The target was 5-hydroxyisourate hydrolase from Halalkalibacterium halodurans, an enzyme of uric acid breakdown. Its sequence was: MSGKVTTHVLDTSCGKPAAGVVVELWRIVEGGESELLTKAVTNQDGRLDKPLLTENKMARGVYELRFQVGDYFLRNGFVNQAYPFLHVIPVRFGLEDVNEHYHVPLLVAPGGYSTYRGS

The binding site spanned several strands and neighbouring loops. The binder was an antibody Fv with a heavy chain (HC) and a light chain (LC), starting from: VH: QVQLVQSGAEVKKPGASVKVSCKASGYNFERSNTNWVRQAPGQGLEWMGDILPIIGKTQYDKKFQGRVTMTRDTSISTAYMELSRLRSDDTAVYYCAREDTSDDGDGYFDVWGQGTTVTVSS VL: DIQMTQSPSFLSASVGDRVTITCRASQGINKSLAWYQQKPEKAPKRLIYAASKLESGVPSRFSGSGSGTEFTLTISSLQPEDFATYYCQQAYTRSTTFGQGTKLEIK

The site's strands included V22 and the stretch from E35 to T42, while its loops included D49, K50, N56 and K57. Below, binder residues carry HC or LC, and numbering is sequential along each chain. All structures, and whether each swap helped or hurt binding, were computed predictions that no measurement confirmed.

## Trial 1: HC position 106

Swapping D to G at HC position 106 left the modelled interface essentially unchanged, and the start remained the running best. The aspartate had formed a hydrogen bond with target T38 and a salt bridge with target K50. Glycine kept only the backbone hydrogen bond to target K57, but HC E99 took up a salt bridge with target K50, which may have compensated.

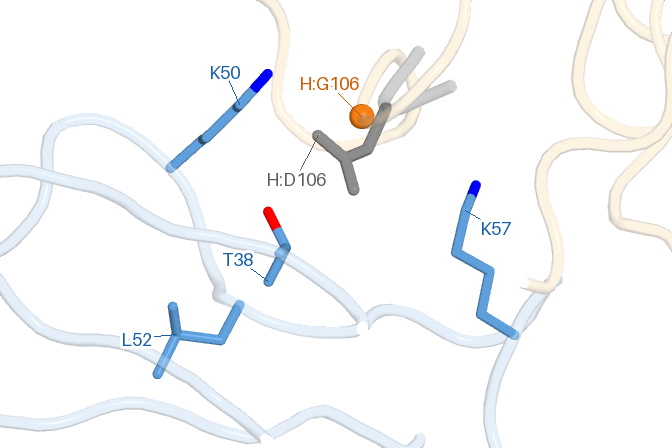
D to G at HC position 106, with the old side chain in gray, the new residue in orange and target T38, K50, L52 and K57 in blue. Here and below, any dashes link polar atoms that lie close in one sampled model; the description keeps to bonds found in a majority of the models.

## Trial 2: HC position 106 again

With D to E at HC position 106, the modelled interface deteriorated. Glutamate kept the aspartate's interactions and also lay against target T38, while LC Y92 lost contact with target A59. These contacts did not explain why so conservative a swap fared worse than glycine.

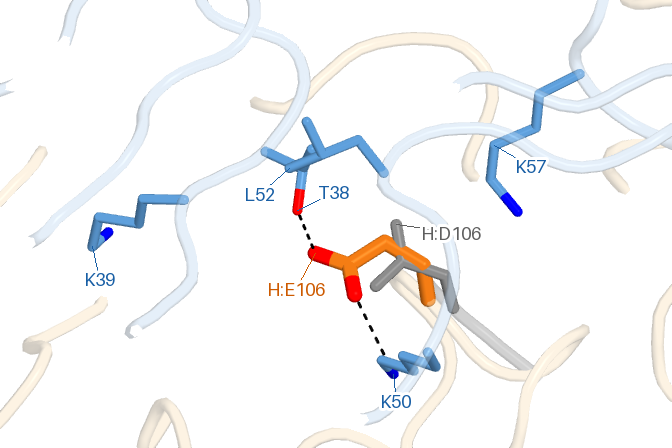
D to E at HC position 106, beside target T38, K39, K50 and K57.

## Trial 3: LC position 32

The swap of S to T at LC position 32 made the modelled interface deteriorate sharply. Serine had hydrogen-bonded to the backbone of target N56 through both its main chain and its hydroxyl. The variant could not be placed reliably on the target, so its contacts were unknown. Possibly a branched side chain had no room so near the loop.

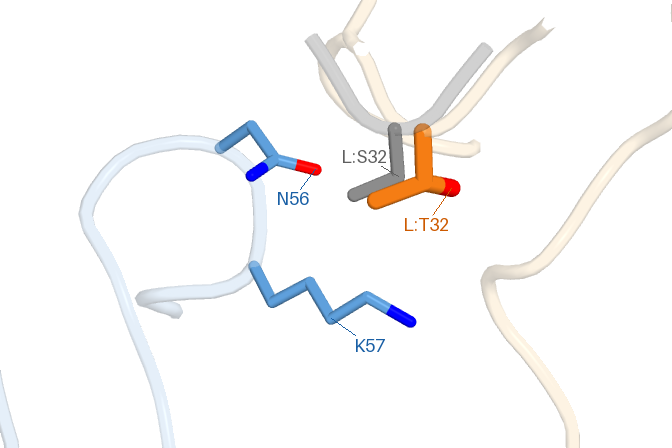
S to T at LC position 32, with target N56 and K57.

## Trial 4: LC positions 32 and 92

S to A at LC position 32 was paired with Y to F at LC position 92, and the modelled interface improved. Each swap removed a hydroxyl. Alanine retained the main-chain bond to target N56 and gained contact with target K57, while the aromatic ring shifted from target R27 to K57, still touching A59. HC Y108 and the backbone of LC A91 also engaged target K57.

Less polar surroundings may have suited that lysine's long hydrocarbon stem, although neither swap could be credited alone. Both entered the running best.

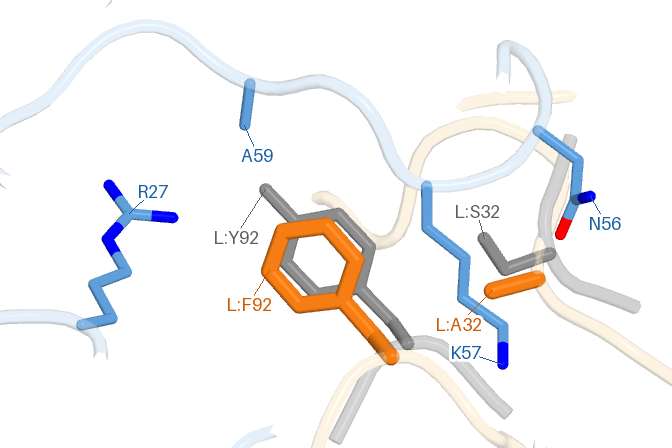
S to A at LC position 32 and Y to F at LC position 92, among target R27, N56, K57 and A59.

## Trial 5: LC position 94

The modelled interface improved slightly with R to A at LC position 94. Arginine had rested against target L36 and L37 but brought a positive charge close to target K39. Alanine preserved both leucine contacts and added a main-chain hydrogen bond with target L36. Relief of charge repulsion was a plausible cause, though contacts also shifted across the HC. The swap was carried forward.

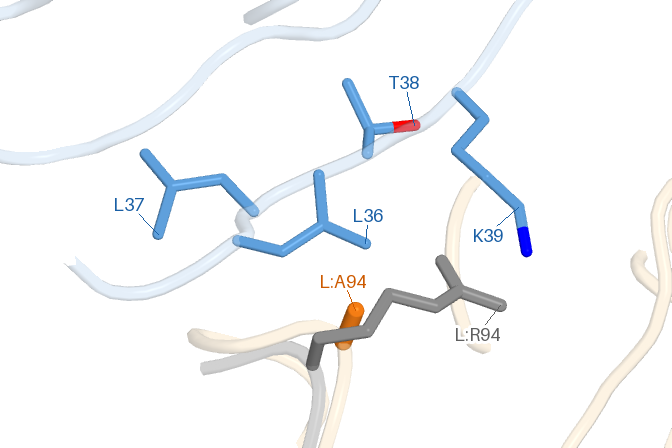
R to A at LC position 94, alongside target L36, L37, T38 and K39.

## Trial 6: HC positions 33 and 52

After N to W at HC position 33 and L to I at HC position 52, the modelled interface deteriorated slightly. Tryptophan replaced the asparagine's hydrogen bonds to target K39 with packing across target V22, K39, A40 and V41. Leucine had reached target V22, K39 and V41, whereas isoleucine met only V41. The new aromatic surface apparently did not repay the combined losses.

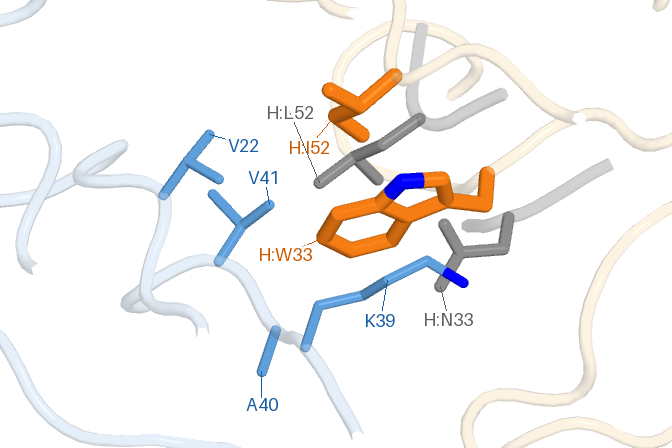
N to W at HC position 33 and L to I at HC position 52, facing target V22, K39, A40 and V41.

## Trial 7: HC position 102 and LC position 30

Combining S to D at HC position 102 with N to I at LC position 30 made little difference to the modelled interface, and neither was kept. HC position 102 lost its backbone bond to target K50. Isoleucine gave up the asparagine's hydrogen bonds to the backbone of target E55, N56 and M58, but stayed against N56 and K57 and reached A59. That packing, with new polar contacts from HC D106, may have offset the losses.

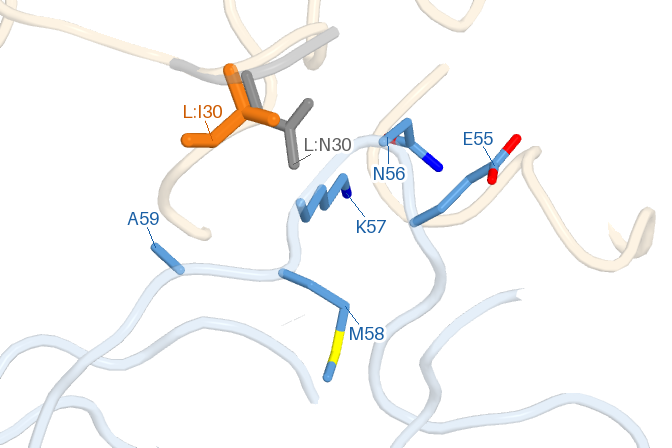
N to I at LC position 30, beside the target stretch from E55 to A59.

## Trial 8: HC position 106 revisited

The modelled interface held steady with D to W at HC position 106, so aspartate stayed. Tryptophan exchanged the salt bridge for broad contact with target T38, K50, L52, L53 and K57. HC E99 again paired with target K50, as it had with glycine, suggesting that the charge at HC position 106 was replaceable.

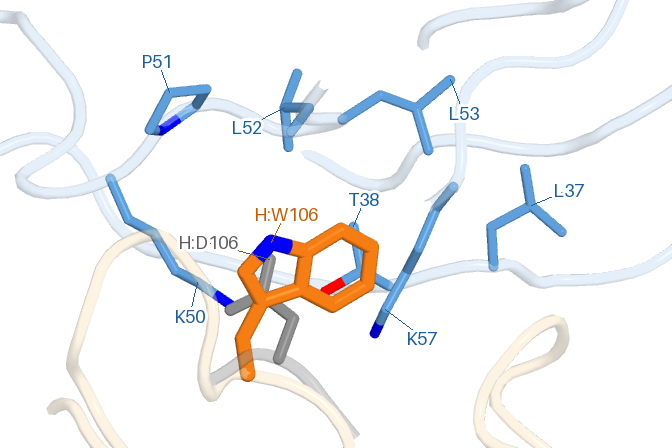
D to W at HC position 106, among target T38, K50, L52, L53 and K57.

## Trial 9: HC position 57 and LC position 30

When K to M at HC position 57 accompanied N to G at LC position 30, the modelled interface deteriorated. Methionine lost the lysine's salt bridge to target E24 but lay against E24 and K39, with a backbone bond to the latter. Glycine shed the asparagine's hydrogen bonds and packing along the target loop, only grazing N56. This trial alone could not apportion the loss.

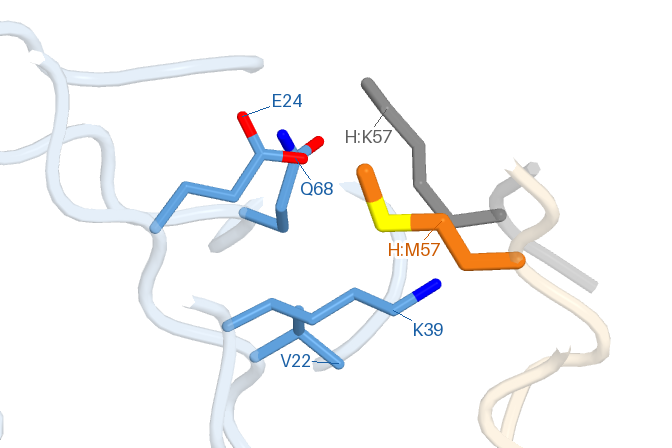
K to M at HC position 57, near target V22, E24, K39 and Q68.

## Trial 10: HC position 57

Made alone, K to M at HC position 57 improved the modelled interface and joined the running best. Methionine settled against target V22 and K39 in place of the salt bridge to E24, and HC R31 gained a salt bridge with target D49. A flexible, uncharged side chain probably suited a patch formed by a valine and a positively charged lysine.

The comparison also implicated LC G30 in the previous loss. Since isoleucine had been tolerated there in a paired swap, packing may have mattered more than the asparagine's hydrogen bonds.

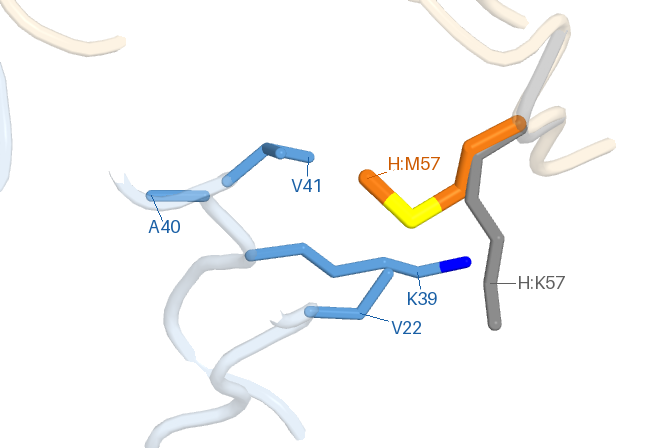
K to M at HC position 57, with the old binder laid onto the new pose beside target V22, K39, A40 and V41.

## Trial 11: LC position 27

Q to K at LC position 27 had no appreciable effect on the modelled interface and was not retained. Glutamine had scarcely reached target E35, whereas lysine formed a salt bridge with it. Such pairs often yield little, because both charges give up favourable interactions with water.

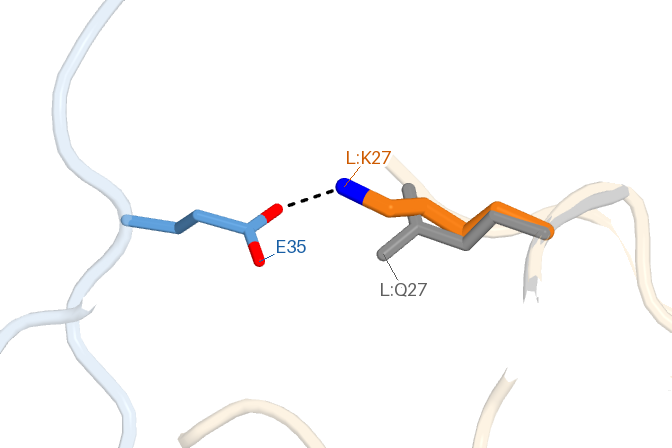
Q to K at LC position 27, opposite target E35.

## Trial 12: LC position 91

On swapping A to W at LC position 91, the modelled interface deteriorated. Both residues bonded to target K57 through their backbone, and the large ring added no packing. Elsewhere, HC R31 rearranged and lost its salt bridge to target D49, so accommodating the bulk may have shifted the binder.

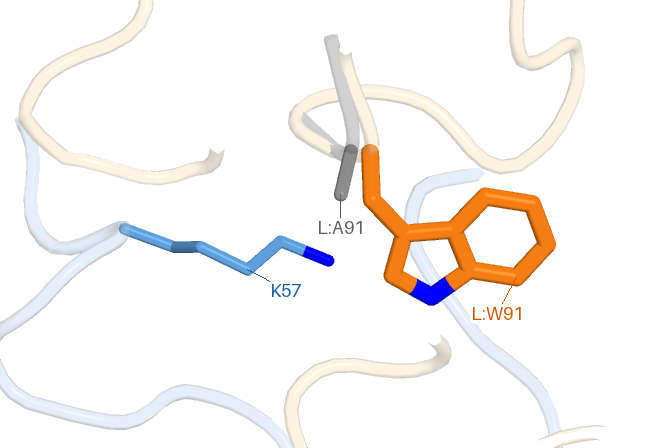
A to W at LC position 91, next to target K57.

## Trial 13: LC positions 55 and 93

E to A at LC position 55, together with T to I at LC position 93, left the modelled interface much as it was. Neither residue at LC position 55 made a lasting target contact. Isoleucine sat against target E35 and L37, which threonine had only brushed, but the closer fit brought no evident benefit. The pair was not carried forward.

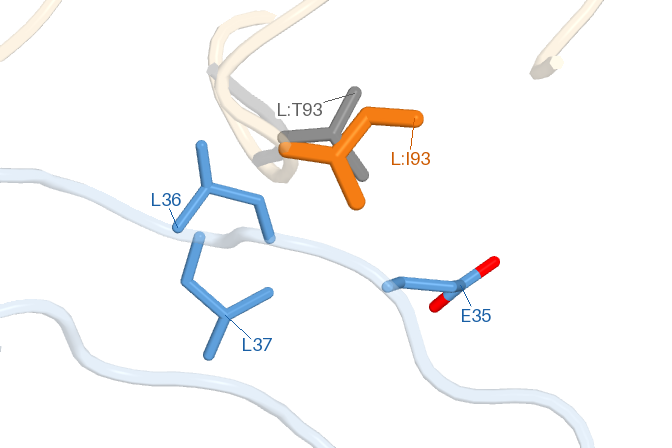
T to I at LC position 93, alongside target E35, L36 and L37.

## Trial 14: HC position 101

The modelled interface was about the same after T to W at HC position 101, and threonine stayed. Both residues made only marginal contact with target K50, suggesting that the larger side chain found no useful surface to cover.

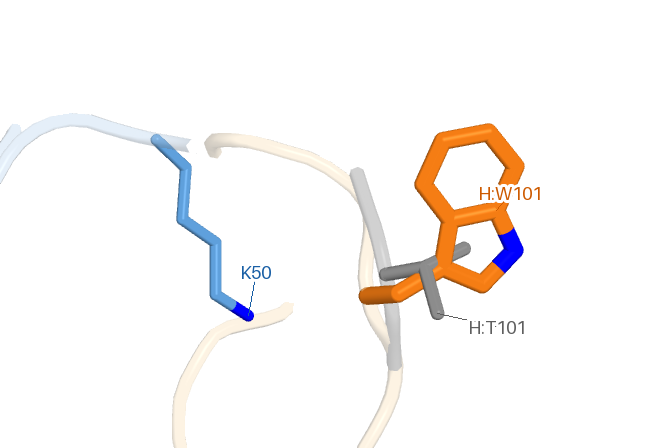
T to W at HC position 101, near target K50.

## Trial 15: HC position 31 and LC position 94

With R to L at HC position 31 and A to R at LC position 94, the modelled interface deteriorated greatly. Leucine lost the arginine's salt bridge to target D49, its hydrogen bond to the V41 backbone and its contact with N43. LC R94 touched target L36 and L37 but lacked the alanine's main-chain bond to L37.

Arginine and alanine had differed only slightly at LC position 94 in trial 5, hinting that losing HC R31 mattered, although that swap was never isolated.

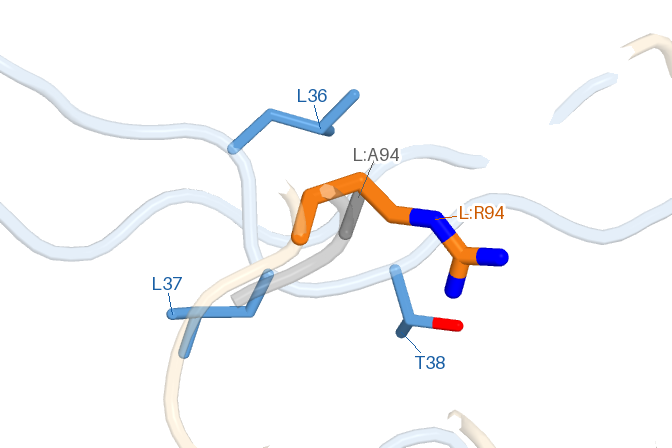
A to R at LC position 94, beside target L36, L37 and T38.

## Trial 16: HC position 101 again

Swapping T to D at HC position 101 barely altered the modelled interface, and the running best stood. Despite its complementary charge, aspartate only skimmed target K50, as threonine had, and HC E99 lost its salt bridge to that lysine.

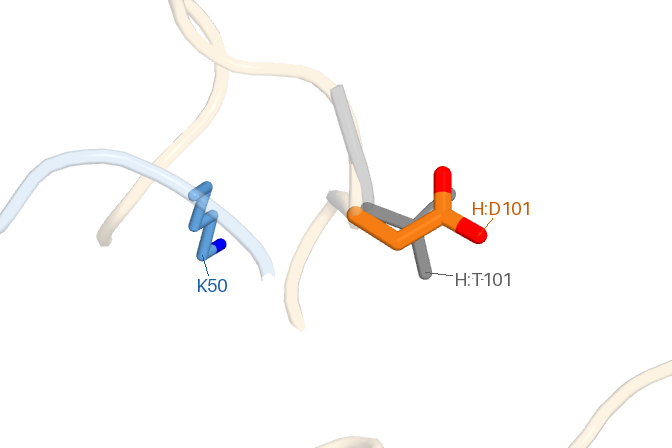
T to D at HC position 101, near target K50.

## Trial 17: HC position 99

E to D at HC position 99 produced no clear change in the modelled interface and was not kept. The shorter acid no longer formed a salt bridge with target K50, while HC D104 and HC Y108 gained contacts with target N56 and K57, respectively. Either these compensated or the bridge had contributed little.

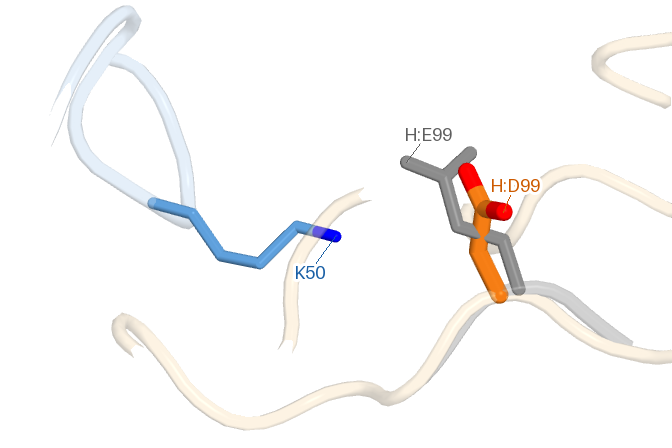
E to D at HC position 99, with target K50.

## Trial 18: HC position 59

The modelled interface deteriorated with Q to K at HC position 59. Glutamine had lightly touched target L36 and K39. Lysine lay more firmly against target L36, but HC T58 lost its backbone bond to target K39, and HC L52 and HC I55 lost contact with target V41. A positive charge near target K39 may have unsettled this region.

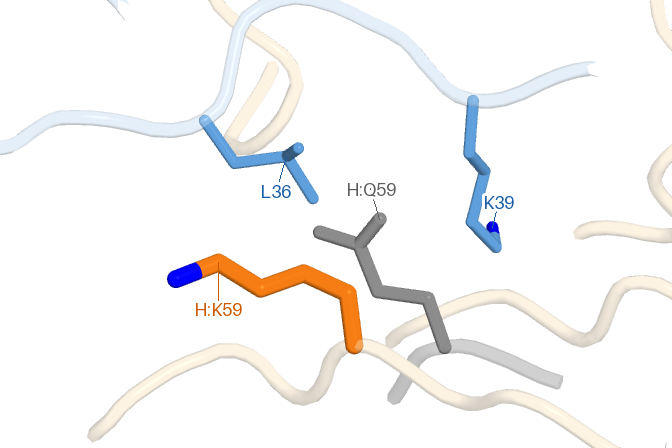
Q to K at HC position 59, beside target L36 and K39.

## What this target wants from a binder

The best design overall came from trial 10 and combined K to M at HC position 57 with S to A at position 32, Y to F at position 92 and R to A at position 94 of the LC. Its modelled interface was greatly improved over the start and was predicted with confidence. Its sequence was: VH: QVQLVQSGAEVKKPGASVKVSCKASGYNFERSNTNWVRQAPGQGLEWMGDILPIIGMTQYDKKFQGRVTMTRDTSISTAYMELSRLRSDDTAVYYCAREDTSDDGDGYFDVWGQGTTVTVSS VL: DIQMTQSPSFLSASVGDRVTITCRASQGINKALAWYQQKPEKAPKRLIYAASKLESGVPSRFSGSGSGTEFTLTISSLQPEDFATYYCQQAFTASTTFGQGTKLEIK

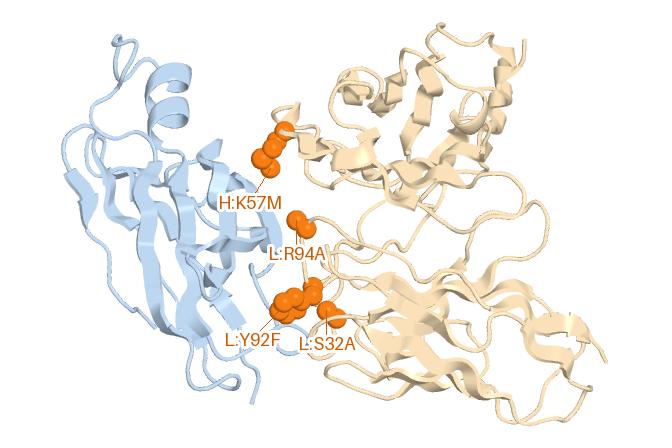
The whole final complex, with the target in pale blue, the binder in pale orange and the side chains that differ from the start as orange spheres.

Around target N56 and K57, the predictions favoured backbone hydrogen bonds from small residues at LC positions 32 and 91, with phenylalanine at LC position 92 and a side chain large enough to pack at LC position 30. Along the strands, they favoured uncharged partners: alanine at LC position 94 against target L36 and L37, and methionine at HC position 57 against target V22 and K39. They also supported keeping HC R31 opposite target D49, though that evidence came from a paired swap.

The predictions disfavoured positive charge near target K39, threonine at LC position 32, tryptophan at LC position 91, glycine at LC position 30 and glutamate at HC position 106. Otherwise, the HC loop facing target K50 tolerated varied side chains, and neither extra bulk nor extra negative charge there improved predicted binding.